User: What surface of cytochrome c oxidase subunit II, from Betaproteobacteria, does this nanobody cover?

Target sequence: MRRIRGGIALLGLLAGLCGGFGPAQDAVKSADKGADKEKVIKIVAQRFKYTPNEIVLKTGPPVVLEITALDFMHGFKVPDLNLRVDLPPGKPTRLRLTPEKAGVYDFLCDNFCGSGHEEMNGRIIVRD

Starting nanobody: DVQLVESGGGLVNPGGSLRLSCAASGRTGSINAMGWFRQAPGKEREFVVAINSFGIIQDAVSLEGRFTISRDNAKNTVYLQINSLRPEDTAVYYCASTSGDNLGDVRKPSSWDYWGQGTLVTVSS

Predicted complex (target, then binder):
Amino acid sequence: MRRIRGGIALLGLLAGLCGGFGPAQDAVKSADKGADKEKVIKIVAQRFKYTPNEIVLKTGPPVVLEITALDFMHGFKVPDLNLRVDLPPGKPTRLRLTPEKAGVYDFLCDNFCGSGHEEMNGRIIVRD
Amino acid sequence: DVQLVESGGGLVNPGGSLRLSCAASGRTGSINAMGWFRQAPGKEREFVVAINSFGIIQDAVSLEGRFTISRDNAKNTVYLQINSLRPEDTAVYYCASTSGDNLGDVRKPSSWDYWGQGTLVTVSS
Repeated sequence: MRRIRGGIALLGLLAGLCGGFGPAQDAVKSADKGADKEKVIKIVAQRFKYTPNEIVLKTGPPVVLEITALDFMHGFKVPDLNLRVDLPPGKPTRLRLTPEKAGVYDFLCDNFCGSGHEEMNGRIIVRD
Repeated sequence: DVQLVESGGGLVNPGGSLRLSCAASGRTGSINAMGWFRQAPGKEREFVVAINSFGIIQDAVSLEGRFTISRDNAKNTVYLQINSLRPEDTAVYYCASTSGDNLGDVRKPSSWDYWGQGTLVTVSS
């Protein structure tokens, strides 16, 4: 599974924006009502797991991953998406993605957190 | 050997909107991510939003989604749409790019290889 890409932001419309970074779906934000259209998936990180550790998405609609570390700093790395972020404790980290291609995208903690660290992983499953 | 040029800054009223542009030139094929930072008077440069080569967007939660990034790959340009502007959004806005895979450190200015000159946004009080 190689990539998750934007189905849908802008009216990009102009799908002709090569790479299909559908600007409309990525650009639709409003302090008022915009948030009630995007699916938000909350993930909790703590030694030595992500909860949930399996996230099922469909191609097309944008989704926000909101990740909170409960105990201390963790990492969230999705190699197939060239994505790596820190998860500082107490503050959510927000990632917006628009899945374009069905597949399985593994994620893992790359910040050493003790014995059991190698078991701290999960996957994003994107279905058509 | 990547050059970044911001444009679109100016004076706006509270509640208004503004769209900034950042055009990249030079060795643009090596760019892995582009993003926006801002620096208010007397404060440190702070992260606003970034987009990587796969279209994954990370934004600062404290900005409540008022700042939206988009990208035109054909023009090697990213845009920052700023909505519902508040006086505390007054700052110089900087575009940055990196060729590294350190998107996880996007909040640190040291993770970014190239910087633009900045464009000033002033929100009247």

Model: It covers strands and loops around the target's Leu81 to Leu97, where leucines alternate with polar and charged residues, mainly using CDR2. Numbering is sequential along each chain, not by an antibody scheme. All structures and binding effects here come from computation, not measurement. Each candidate is compared with the baseline, the best design so far.

User: Do Ile56 to Val and Asp101 to Leu together strengthen binding?

Model: No, predicted binding weakens greatly. In CDR2, Ile56 packs against the target's Leu81, Leu83 and Leu97, while Asp101 in CDR3 grazes its Asn82. Valine may be too short for those leucines, but no reliable pose emerges, and either substitution could be responsible.

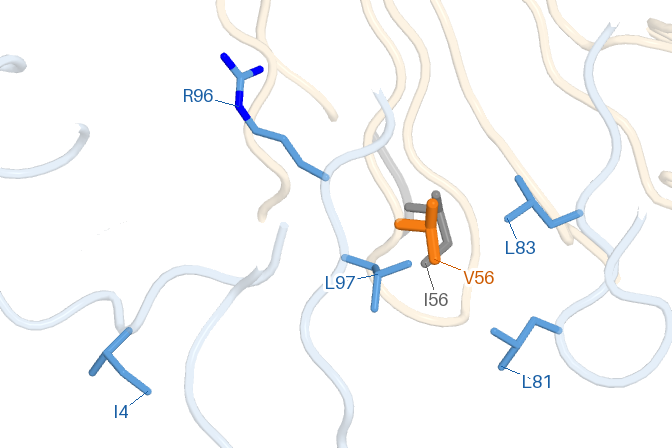
Ile56 to Val near target Leu81, Leu83 and Leu97, with the old side chain gray, the new orange and the target blue. Dashes in these pictures mark polar contacts in a single prediction; the description keeps to bonds found in a majority of the models.

User: After Ser53 to His, Asp101 to His and Gly104 to Met, how well does it bind?

Model: Probably far less well. Ser53 and Asp101 skim the target's Asn82, and Gly104 its Arg84. Larger side chains might crowd this edge, though the candidate's placement is too uncertain to tell.

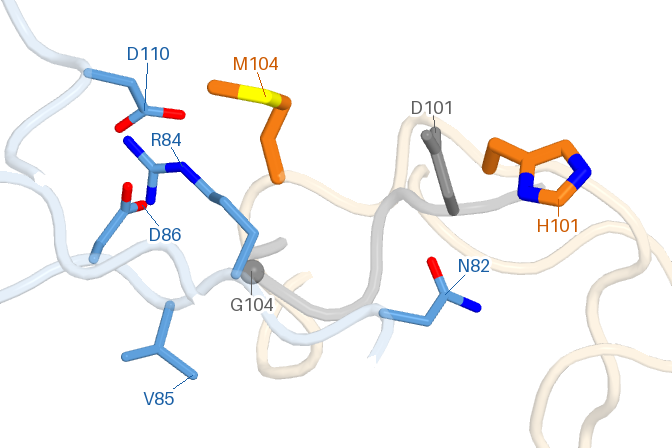
Asp101 to His and Gly104 to Met, overlaid near target Asn82, Arg84 and Asp86.

User: Would Asn32 to Asp with Phe54 to Asn hurt binding?

Model: No, likely no real effect. In CDR1, aspartate keeps Asn32's hydrogen bond to the target's Asn82. Asn54 retains phenylalanine's packing on target Leu81 but not Asn82, and Ile56 slips off target Leu97. The ring appears dispensable here.

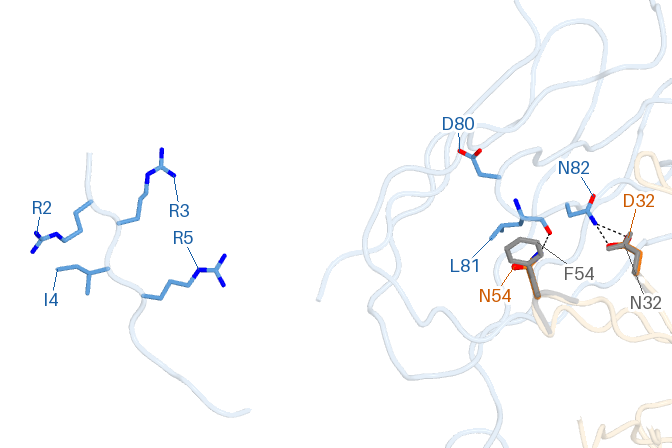
Asn32 to Asp and Phe54 to Asn beside target Leu81 and Asn82.

User: Would Ile56 to Tyr make a stronger or weaker candidate?

Model: Much weaker, the prediction suggests. Isoleucine fits among the target's leucines, whereas tyrosine yields no dependable pose. Its bulky, hydroxyl-tipped ring plausibly suits that patch poorly.

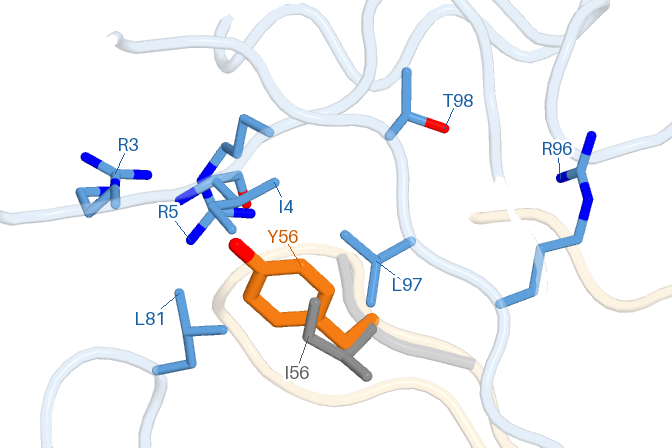
Ile56 to Tyr, overlaid near target Leu81, Arg96 and Leu97.

User: Rate Leu103 to Lys with Gly104 to Ser as positive, negative or null for affinity.

Model: Null, by prediction. Both CDR3 positions only brush the target's Arg84 before and after, and a faint touch between position 103 and target Asn82 disappears. Such loose contact may explain the tolerance.

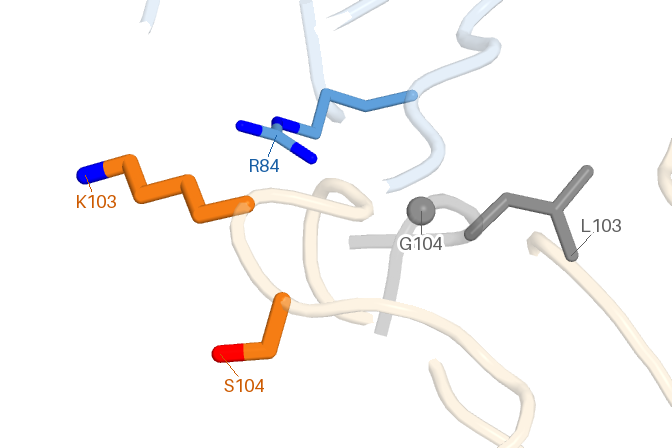
Leu103 to Lys and Gly104 to Ser, superimposed beside target Arg84.

User: What happens to affinity with Asp59 to Ser?

Model: Predicted affinity falls sharply. Asp59 in CDR2 forms a salt bridge with the target's Arg94, which neutral serine cannot replace. The model no longer settles on a placement, suggesting that the charge helps secure the starting pose.

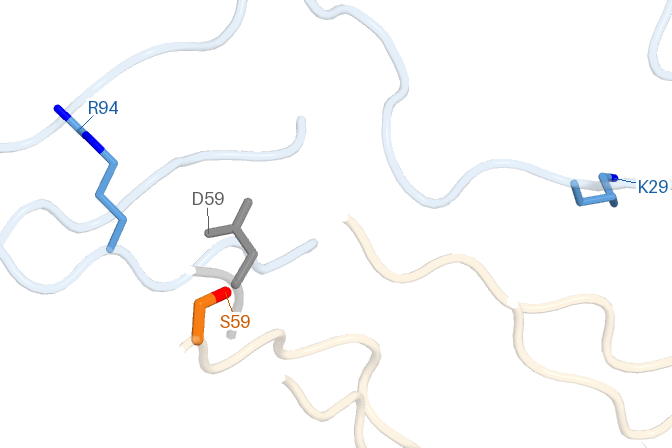
Asp59 to Ser near target Arg94 and Lys29.

User: Does Asp101 to Tyr bring stronger binding?

Model: No, modelled binding is far weaker. Aspartate's slight touch on the target's Asn82 hardly explains this, and tyrosine gives no trustworthy pose. Still, every candidate replacing Asp101 so far fares badly, so its size or charge may matter.

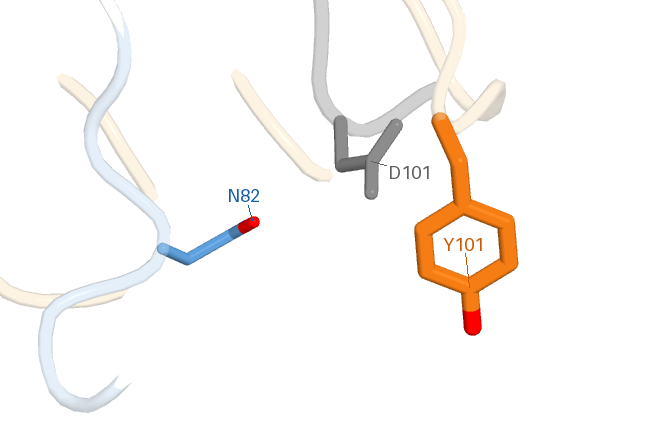
Asp101 to Tyr, overlaid beside target Asn82.

User: How well does it bind after Gly29 to Ser, Phe54 to His and Val106 to Pro?

Model: Probably far better, making this the baseline. Where phenylalanine only packs, His54 hydrogen-bonds to the backbone of the target's Asp80 and Leu81 while still resting on Leu81. Positions 29 and 106 make no lasting target contact before or after.

The pose shifts, and the binder's Asn32, Ser53 and Asp101 all gain contact with target Asn82. Asp105 leaves the like-charged target Asp86, although Asp59 loses its salt bridge and Ile56 its contact with target Leu97. No single substitution can claim the gain.

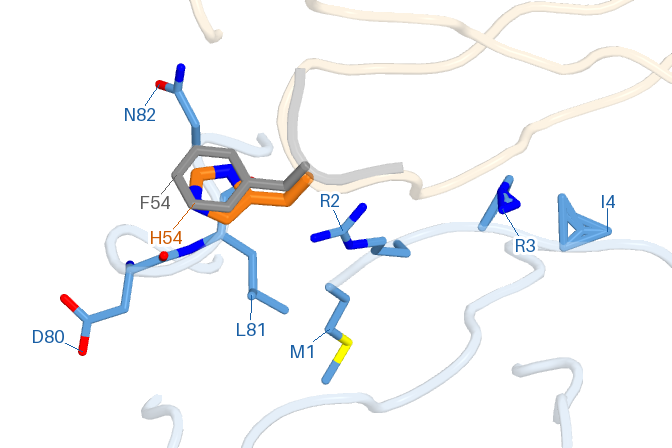
Phe54 to His beside target Asp80, Leu81 and Asn82.

User: Would His54 to Gly with Pro106 to Val hurt?

Model: Yes, it is predicted to hurt badly. Glycine gives up histidine's contacts, and position 106 stays clear of the target. Asn32 and Asp101 lose contacts with target Asn82, though Asp59's salt bridge returns. Either the side chain at 54 or proline's stiffening of CDR3 could matter; the retained Ser29 seems insufficient.

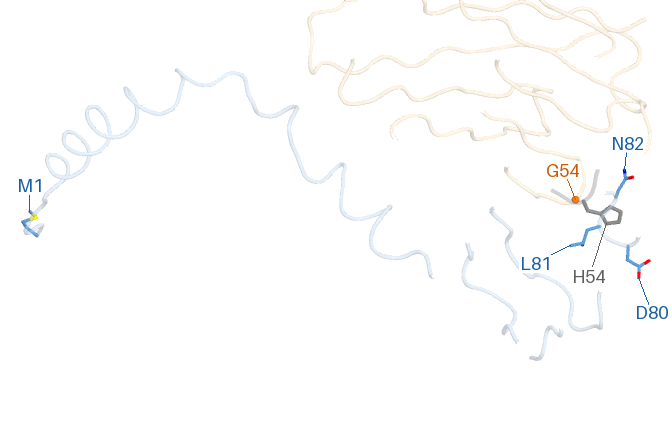
His54 to Gly beside target Asp80, Leu81 and Asn82.

User: Is Gly55 to Glu with Gly104 to Lys stronger or weaker?

Model: Far weaker, as modelled. Gly55 grazes the target's Arg96, and Gly104 now shares a backbone hydrogen bond with its Asp86. Although the new charges look complementary, no convincing pose appears. Long side chains may crowd the interface or strain the loops.

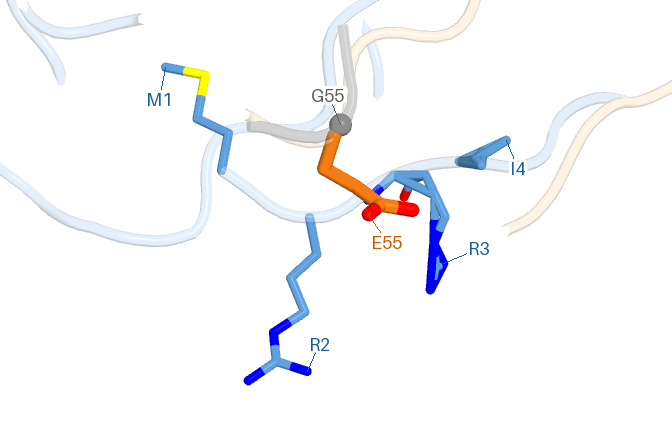
Gly55 to Glu, overlaid near target Met1 to Ile4.

User: How does Asn32 to Thr with Ile51 to Leu rate for affinity?

Model: Negative, the model indicates. Asn32 hydrogen-bonds to the side chain and backbone of the target's Asn82, which shorter threonine scarcely reaches. Ser53 and Asp101 lose hold of it too. That loss is a plausible cause, though position 51, away from the target in both designs, might contribute indirectly.

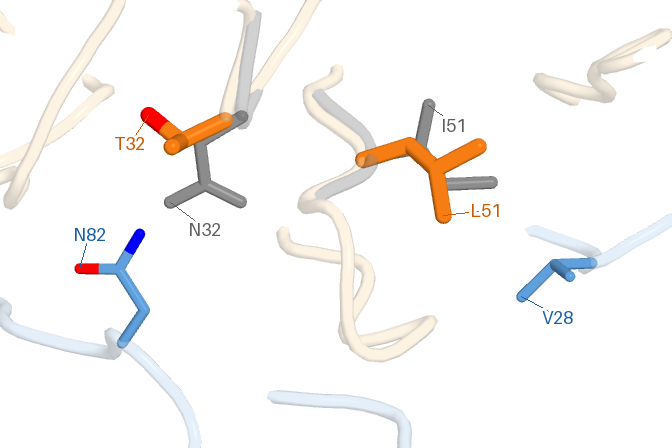
Asn32 to Thr and Ile51 to Leu, superimposed with target Asn82 and Val28.

User: What does Gln58 to Ile do to affinity?

Model: Computed affinity rises, and this becomes the baseline. Both side chains pack against the target's Leu95, but nonpolar isoleucine is presumably the better partner. As the pose adjusts, Ile56 trades target Leu81 for Leu97, Asp59 and framework Val61 regain target Arg94, and Arg107 moves away from the target's like-charged Lys91.

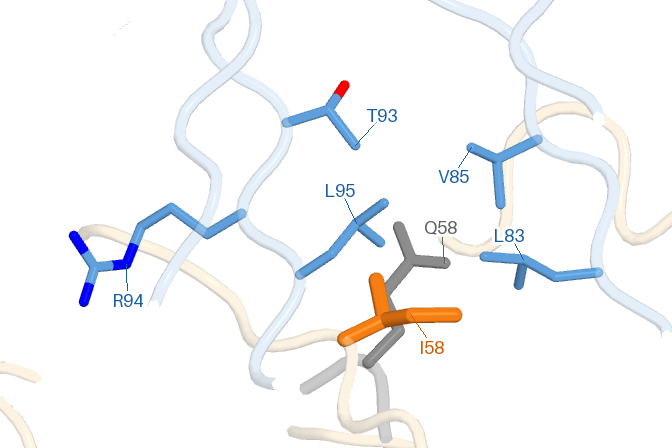
Gln58 to Ile near target Leu83, Arg94 and Leu95.

User: Do Ile56 to Leu and Ile57 to Leu strengthen binding?

Model: No, expected binding weakens greatly. Position 56 keeps the target's Leu83 and Leu95 but swaps Leu97 for Leu81. Position 57 keeps its packing and backbone hydrogen bond with target Arg96. These contacts hardly explain the drop; perhaps isoleucine's branching near the backbone better supports a strand shape.

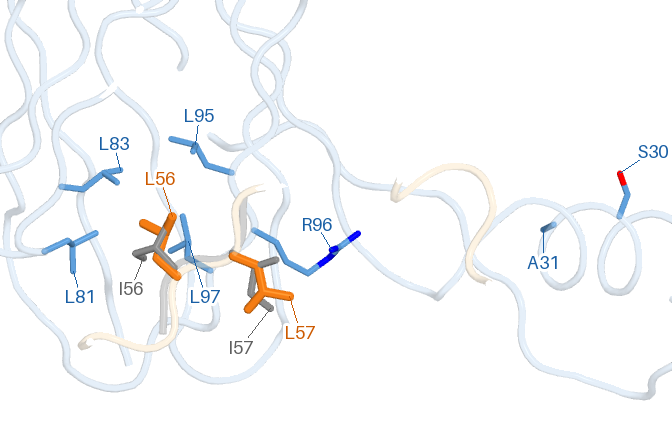
Ile56 to Leu and Ile57 to Leu near target Leu83, Leu95, Arg96 and Leu97.

User: After Gly55 to Ala, how well does it bind?

Model: Probably about as well, so Gly55 stays. Either residue only brushes the target's Arg96, and a methyl group seems to fit without adding anything.

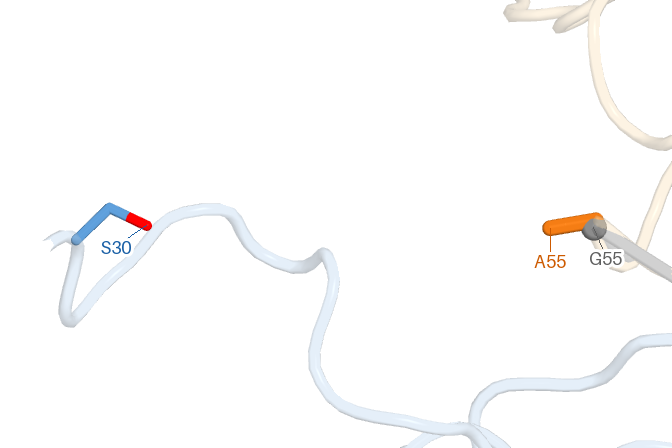
Gly55 to Ala near target Ser30.

User: Would His54 to Gln with Asp59 to Glu hurt?

Model: No, it is predicted to help, and both enter the baseline. Gln54 still packs on the target's Leu81 but loses histidine's hydrogen bond. Glu59 keeps aspartate's salt bridges to target Arg94 and Arg96, adding a backbone hydrogen bond with Arg94 and packing on Arg96. Ile56 also regains Leu81. Glutamate's extra reach may help, but its effect is not isolated.

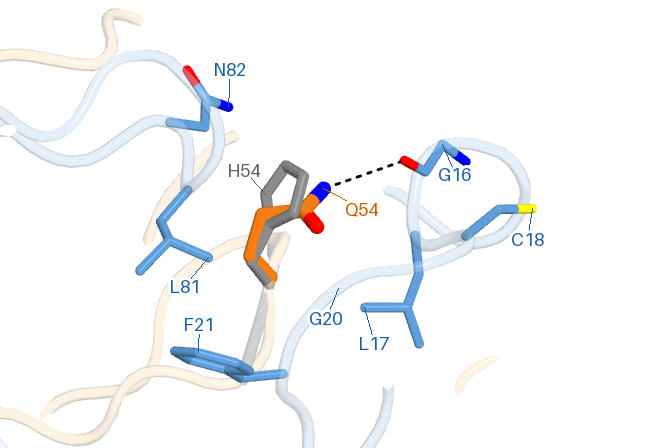
His54 to Gln, superimposed near target Leu81 and Asn82.

User: Do Asn52 to His, Glu59 to Gly and Gly104 to Ile make a stronger or weaker candidate?

Model: Much weaker, by prediction, with a different pose. Like asparagine, His52 hydrogen-bonds to the target's Leu81 and Asn82, but Gly59 forfeits the salt bridges. The backbone at 104 pairs with target Asn82 and Arg84 instead of Asp86. The lost charge and the displaced CDR3 are both possible causes.

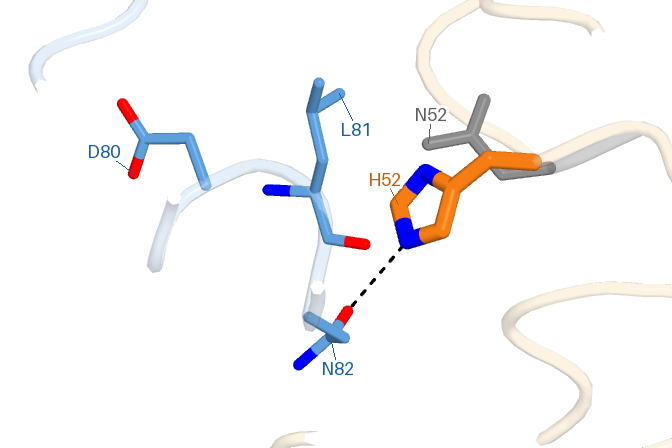
Asn52 to His, superimposed beside target Asp80, Leu81 and Asn82.

User: Is Ile58 to Asn positive, negative or null for affinity?

Model: Strongly negative, as computed. Asparagine leaves the target's Leu95 for its Phe112. Asn32 and Asp101 lose contacts with target Asn82, and Glu59 stops packing on Arg96. This fits a preference for nonpolar packing at 58.

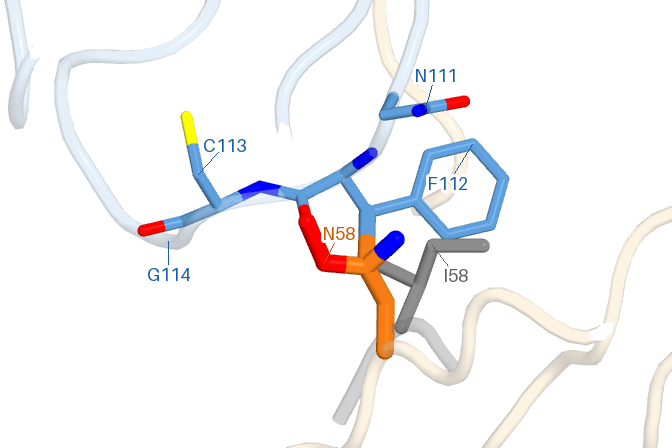
Ile58 to Asn, superimposed near target Asn111 and Phe112.

User: Which design comes out best?

Model: The one carrying Ser29, Gln54, Ile58, Glu59 and Pro106, which is predicted to bind far better than the start, with a confidently modelled interface.

Its sequence is: DVQLVESGGGLVNPGGSLRLSCAASGRTSSINAMGWFRQAPGKEREFVVAINSQGIIIEAVSLEGRFTISRDNAKNTVYLQINSLRPEDTAVYYCASTSGDNLGDPRKPSSWDYWGQGTLVTVSS

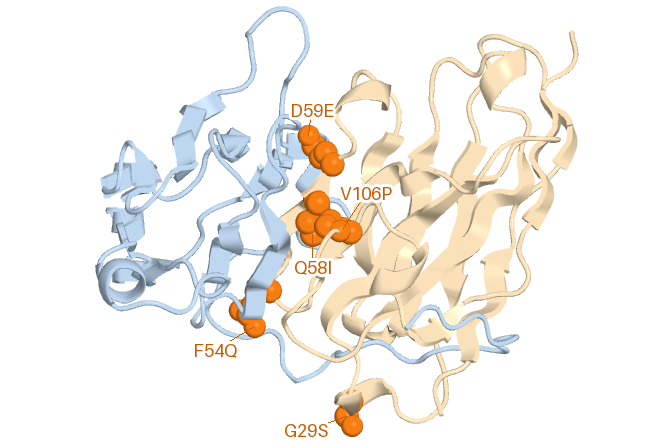
The final complex, with the target pale blue, the binder pale orange and changed side chains as orange spheres.

User: What does this target want from a binder?

Model: The predictions favor a CDR2 that pairs its backbone with the target's Arg94 and Arg96, sets Ile56 and Ile58 against the neighboring leucines, and offers those arginines an acid at 59. They also favor polar Asn32, Asn52 and Ser53 around target Asn82, and a side chain such as glutamine or histidine at 54 against target Leu81. In CDR3, the favored design keeps Asp101, which forms a salt bridge with target Lys77, and runs its backbone along target Arg84 to Asp86.

The predictions argue against tyrosine at 56 or 101, asparagine at 58 and removing the charge at 59. Long side chains at 104 and glycine at 54 also look risky, though those appear only alongside other substitutions.